Side-chain changes in a minibinder against a TetR family regulator

The surface the binder covers is a largely nonpolar stretch of helices, bordered by charged and polar side chains and by the target's N-terminal segment. The target is a TetR family transcriptional regulator from Bacillota, possibly a single domain of it, and the binder is a helical minibinder of 91 residues. Every structure and binding outcome here is computed, and none is measured.

Target sequence: MSNDMLTIINENYKKQDSEEEIEGLTILLDGTIKQLFDKIRVEKNYKDNNEVLRDIVFAGVNSIIKNSN

Starting binder sequence: SEEELRRRALVDPELQRALVDRFDSMMDEALRILAESGDSEEFRRRLAEAVDIGELYEIPDILFDVYLASDDPEATDRIIEYLGFMVVLSQ

In silico complex, binder last:
Amino acid sequence: MSNDMLTIINENYKKQDSEEEIEGLTILLDGTIKQLFDKIRVEKNYKDNNEVLRDIVFAGVNSIIKNSN
Amino acid sequence: SEEELRRRALVDPELQRALVDRFDSMMDEALRILAESGDSEEFRRRLAEAVDIGELYEIPDILFDVYLASDDPEATDRIIEYLGFMVVLSQ
């Protein structure tokens, strides 16, 4: 059993039609994290897991803001 | 053991509530320490002094199994909340 639930890959991507590179973060969805994403996606009736990730990130930000005073 | 605690949590609502209460308390403490800390090294040091790091990761892992088995819509909200927190811890 792994304590490392999230595998995140940091890469630079080139914006379409641009010389500019941007930092990108990729989350690998396997094992338990995939099951959790799939459950959220089905319950929320989302089209794909991108919307799930947005909910999760927003929840994390809200938690920081609400507990910061 | 962790496996025994997991099996009990799947069928015992009072244990589930106790685990939720304990994790919610640790989560609140972690977020307060994050707000007070100037960098990630200070955050990790203070967090390890304030909470049991093993439980901080073990309890939500158990609760995820509970929530995956649940048909309660509140379980989905808890999954989102806890994953959002785990992202915060990943800095």
């Amino acid at each position: 059993m792994s304590n490392d639930m999230l595998t995140i890959i940091n890469e630079n991507y080139k914006k379409q039609d641009s010389e500019e590179e941007i930092e990108g973060l990729t989350i690998l969805l396997d094992g338990t994290i995939k099951q959790l994403f799939d459950k959220i996606r089905v319950e929320k009736n989302y089209k794909d897991n991108n919307e799930v990730l947005r909910d999760i990130v927003f929840a994390g930000v809200n938690s920081i803001i609400k507990n910061s005073n | 053991s962790e496996e025994e605690l997991r099996r009990r949590a799947l069928v015992d609502p009072e244990l589930q509530r106790a685990l939720v209460d304990r994790f919610d308390s640790m989560m609140d403490e972690a977020l307060r320490i994050l707000a007070e800390s100037g960098d990630s090294e200070e955050f990790r040091r203070r967090l390890a002094e304030a909470v049991d790091i093993g439980e901080l990761y073990e309890i939500p892992d158990i609760l995820f199994d509970v929530y995956l088995a649940s048909d309660d819509p509140e379980a989905t909200d808890r999954i989102i909340e806890y994953l959002g927190f785990m992202v915060v811890l990943s800095q």

Each candidate is built on the best design so far, called the reference, and compared with it. All changes are in the binder.

Candidate 1 has valine in place of Ala35, a helix 2 residue that grazes target Ser68. Relative to the starting design, it is predicted to bind better, and it becomes the reference. Val35 rests against target Asn67 and Ser68, suggesting that the branched side chain fills space a methyl group cannot. Elsewhere, binder Leu83 gains contact with target Phe37, while binder Leu34 loses target Ile64.

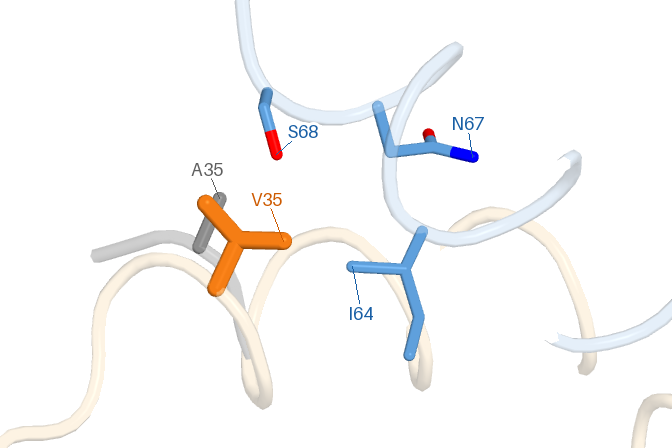
Valine (orange, new) in place of Ala35 (gray, old), with target Ile64, Asn67 and Ser68 in blue. Each close-up shows one of several predicted models, with close polar atoms joined by dashes; the discussion ignores those that don't recur across predictions.

Candidate 2 has leucine in place of both Asp28 and Phe64. Asp28 in helix 2 only brushes target Asn67, whereas Phe64 in helix 4 lies against target Met5 and Leu36. The pair is predicted to be strongly affinity-reducing and is dropped. No reliable bound arrangement emerges. Losing the broad aromatic ring may leave a nonpolar gap, but the change at 28 could also be responsible.

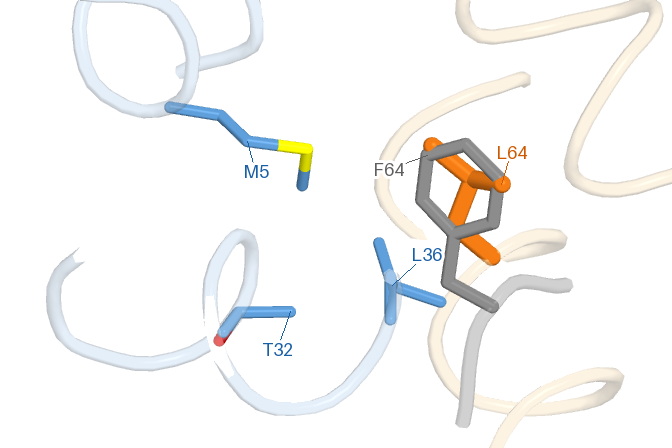
Leucine in place of Phe64, with target Met5, Thr32 and Leu36.

Candidate 3 has glutamate in place of Pro73 and leucine in place of Val87, both in helix 5. The proline skims target Glu43, and the valine skims target Leu6 and Ile56. These changes render the binder neither more nor less potent in the prediction, so the reference stays. Glu73 remains marginal, and Leu87 reaches target Val57 with no net benefit in this pairing.

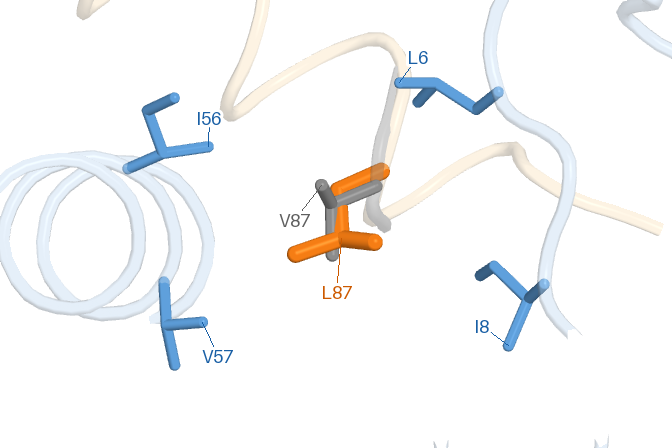
Leucine in place of Val87, with target Leu6, Ile8, Ile56 and Val57.

Candidate 4 has lysine in place of Arg44, which sits in helix 3 and lightly touches target Met1. Computed affinity holds steady, and the change is set aside. Lys44 keeps the positive charge but has no lasting target contact, so the touch on Met1 probably contributes little.

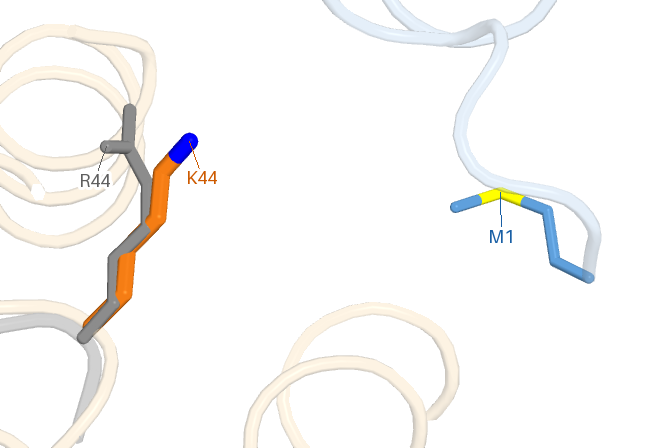
Lysine in place of Arg44, with target Met1.

Candidate 5 combines lysine in place of Arg44 with alanine in place of Ser90. Arg44 grazes target Met1, and Ser90, in the C-terminal tail, grazes target Asn3 and Ile8. The modelled complex appears as stable as the reference, which is retained. Lys44 again has no steady partner and Ala90 only brushes Ile8, suggesting that the serine hydroxyl is dispensable.

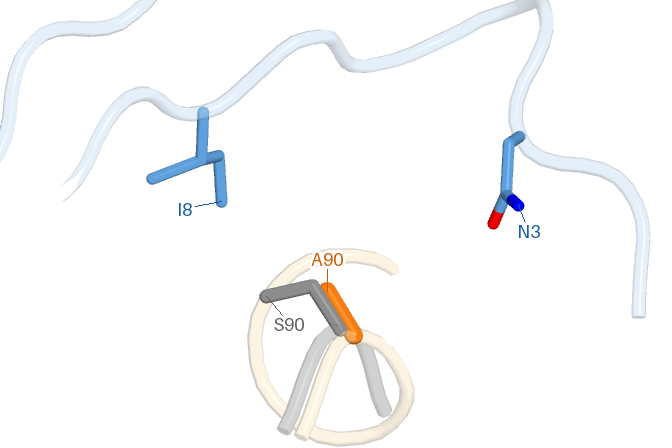
Alanine in place of Ser90, with target Asn3 and Ile8.

Candidate 6 has threonine in place of Leu31, a helix 2 residue seated against target Ser63 and Asn67. Once this change is made, the predicted interaction is undermined, and leucine stays. Thr31 meets target Ile64 and Asn67 but gives up Ser63. A shorter side chain bearing a hydroxyl may suit this spot poorly, since a polar group pays a price for leaving water.

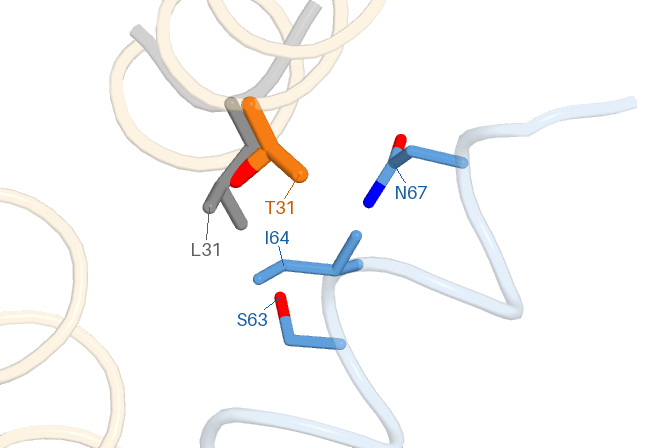
Threonine in place of Leu31, with target Ser63, Ile64 and Asn67.

Candidate 7 has arginine in place of Val20 and valine in place of Leu31, both in helix 2. Val20 has no regular target partner, while Leu31 meets target Ser63 and Asn67. Relative to the reference, it is expected to bind about the same, and neither change is kept. Arg20 stays off the target, Val31 holds only Asn67, and binder Val35 loses its own contact with Asn67. Valine is about the size of threonine, so polarity may matter more than length here, although Arg20 clouds the comparison.

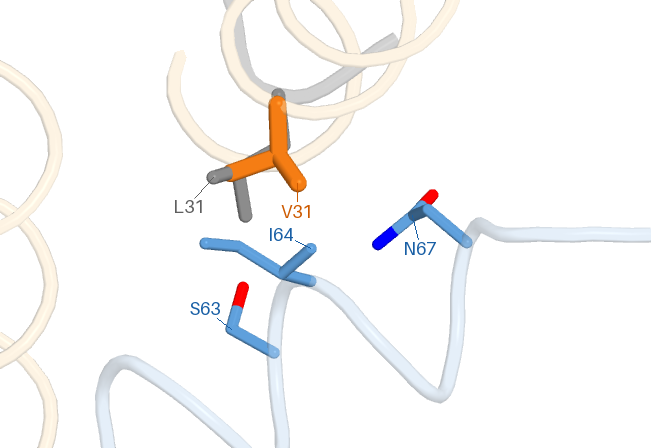
Valine in place of Leu31, with target Ser63, Ile64 and Asn67.

Candidate 8 has serine in place of Leu31, the partner of target Ser63 and Asn67, and tryptophan in place of Arg44, which skims target Met1. The combination is computed to be affinity-reducing and is discarded. Ser31 hydrogen-bonds to Asn67, and Trp44 finds no stable contact. Binder Leu34 regains target Ile64, while binder Val35 loses Asn67. Given the threonine result, the likelier cause is position 31, where a hydrogen bond seems not to repay the lost nonpolar surface.

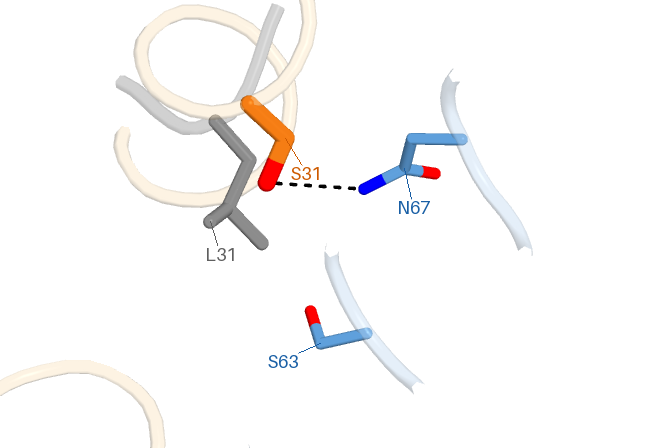
Serine in place of Leu31, with target Ser63 and Asn67.

Candidate 9 has glutamate in place of Asp61, a helix 4 residue just within reach of target Met5. This is expected to leave the binder no more or less potent, and aspartate stays. Glu61 lies more fully against Met5, presumably through its extra methylene, but the added contact brings no evident gain.

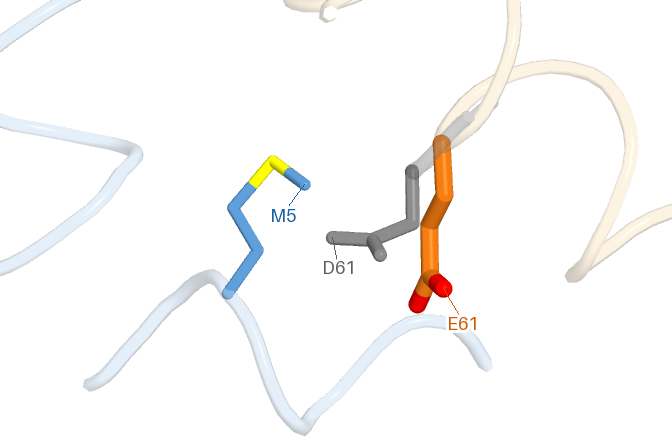
Glutamate in place of Asp61, with target Met5.

Candidate 10 has asparagine in place of Asp61, the same residue at the edge of target Met5. Predicted affinity is essentially unchanged, and the reference stands. Asn61 touches Met5 just as faintly, so the negative charge here appears unimportant.

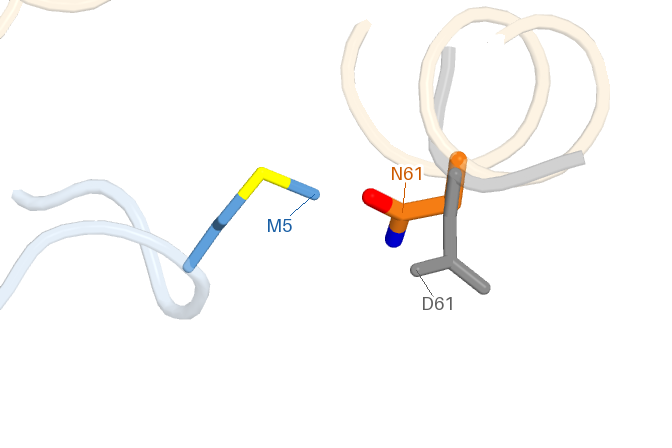
Asparagine in place of Asp61, with target Met5.

Candidate 11 has glutamine in place of Arg44, which brushes target Met1. Carrying this change, the modelled complex appears as stable as the reference, and arginine remains. Gln44 keeps the glancing contact without the charge, suggesting that the target has no need of a cation here.

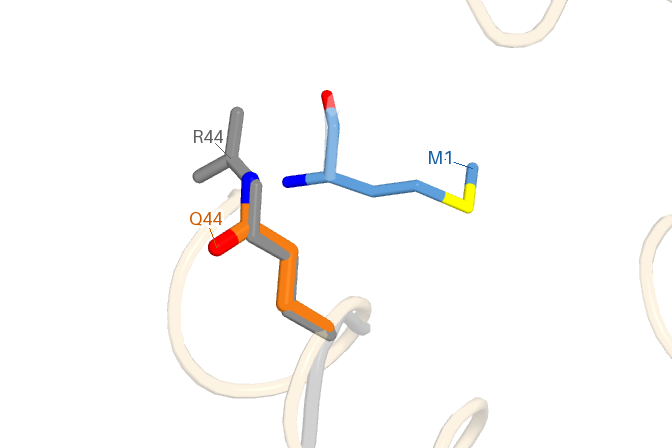
Glutamine in place of Arg44, with target Met1.

Candidate 12 has phenylalanine in place of Ile80 and leucine in place of Met86, both in helix 5. Ile80 presses against target Ile40 and Asp55, while Met86 skims target Asn3, Met5 and Leu6. With both changes made, the predicted interaction is weakened, and neither is kept. The binder cannot be placed on the target with confidence. An aromatic ring may be too bulky for the space isoleucine occupies, though the two changes cannot be separated.

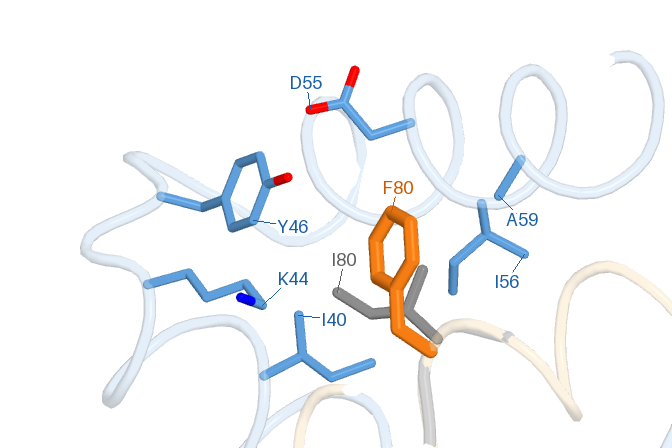
Phenylalanine in place of Ile80, with target residues including Ile40, Asp55 and Ile56.

Candidate 13 has glutamate in place of Leu68, a helix 4 residue nestled among target Gln35, Leu36 and Lys39. Relative to the reference, it is predicted to bind far worse, and leucine is retained. There is no dependable bound structure to inspect. Although the nearby lysine could in principle pair with a carboxylate, this site probably needs a nonpolar group against Leu36 and the aliphatic stems of its neighbours.

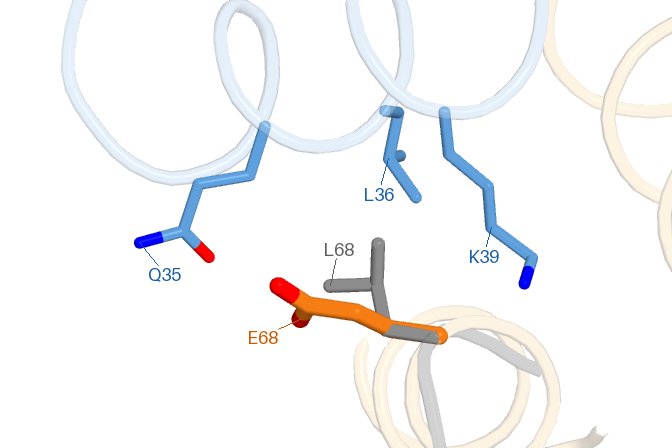
Glutamate in place of Leu68, with target Gln35, Leu36 and Lys39.

Candidate 14 has histidine in place of Ser90, the tail residue that lightly touches target Asn3 and Ile8. The change is predicted to be affinity-enhancing and enters the reference. His90 lies against target Leu6 and Ile8. Its ring probably covers a nonpolar patch that serine and alanine are both too small to use.

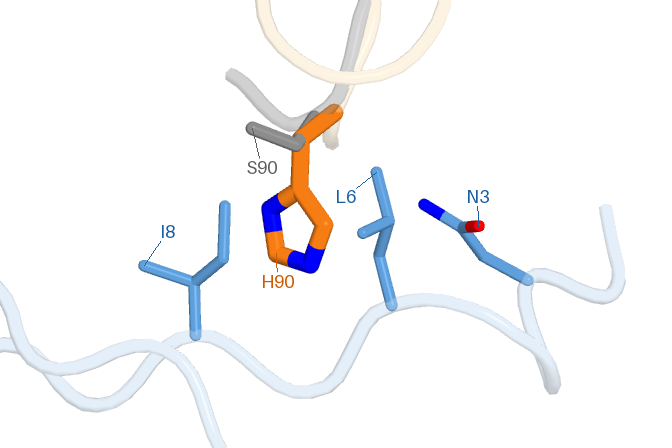
Histidine in place of Ser90, with target Asn3, Leu6 and Ile8.

Candidate 15 has lysine in place of Arg44, which now lacks a steady target contact, and leucine in place of Val87, which grazes target Leu6 and Ile56. Together they render the binder more potent in the prediction, and both are carried forward. Leu87 settles against target Leu6 and Val57, Lys44 stays free of the target, and binder Tyr57 loses contact with target Ser2. The contacts point toward Leu87, though it is not tested alone. Both changes appear in earlier neutral candidates, so context may matter: His90 now shares Leu6, and Glu73 is absent.

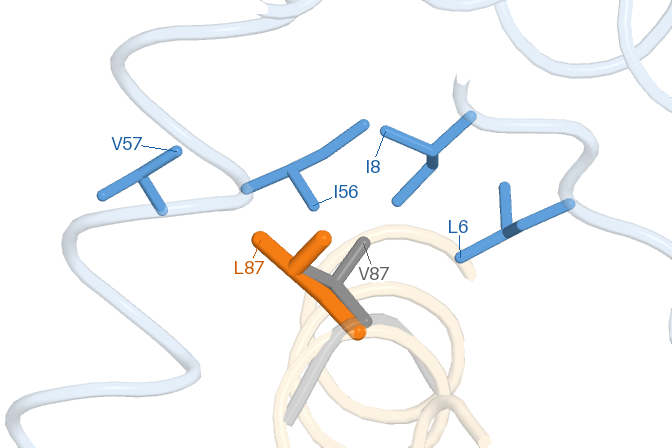
Leucine in place of Val87, with target Leu6, Ile8, Ile56 and Val57.

Candidate 16 has isoleucine in place of both Leu87 and Val88 in helix 5. Leu87 meets target Leu6 and Val57, and Val88 meets target Gly60 and Ile64. Once these changes are made, the computed interaction is strengthened, and this becomes the reference. Ile87 shifts onto target Ile56, while Ile88 keeps the valine's partners. The extra carbon at 88 may better fill the hollow over glycine, or the new branching at 87 may fit better; the contacts do not settle which.

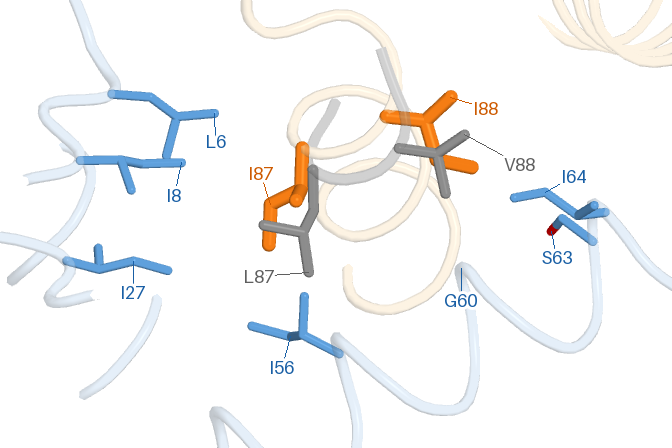
Isoleucine in place of Leu87 and Val88, with target residues including Leu6, Ile56, Gly60 and Ile64.

Candidate 16 is the best design overall, differing from the start by Val35, Lys44, Ile87, Ile88 and His90. It is predicted to bind far better than the starting design, with moderate confidence in the modelled interface.

Final binder sequence: SEEELRRRALVDPELQRALVDRFDSMMDEALRILVESGDSEEFKRRLAEAVDIGELYEIPDILFDVYLASDDPEATDRIIEYLGFMIILHQ

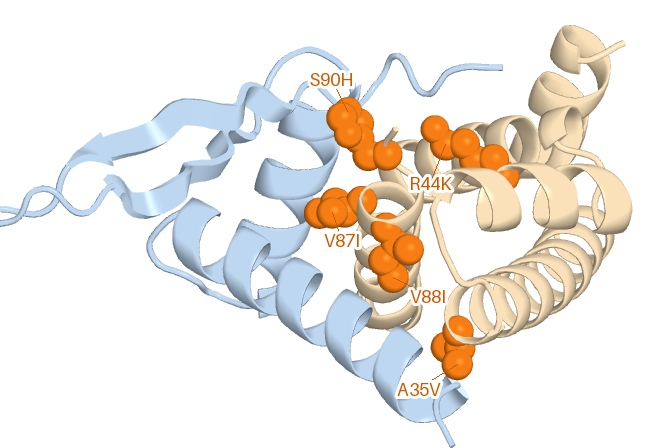
The final complex, with the target in pale blue, the binder in pale orange and side chains that differ from the start as orange spheres.

The predictions favor a nonpolar core supplied by binder helices 4 and 5. Phe64 and Leu68 gather around target Leu36, while Thr76, Ile80 and Leu83 between them cover target Leu36, Ile40 and Ile56. At the rim, binder Asp77 forms a salt bridge with target Lys44, and binder Tyr67 and Ser70 make backbone hydrogen bonds to target Lys39, though no candidate tests these polar links.

Around that core, the predictions favor modestly larger side chains: valine at binder position 35 against target Asn67 and Ser68, isoleucines at 87 and 88 against target Ile56, Gly60 and Ile64, and histidine at 90 over target Leu6 and Ile8. Binder position 31 is best kept aliphatic, while 44 and 61 seem indifferent to the single changes tried. The predictions disfavor a negative charge at 68 and small polar residues at 31. Less certainly, because each comes with a second change, they also argue against shrinking Phe64 or putting an aromatic ring at 80.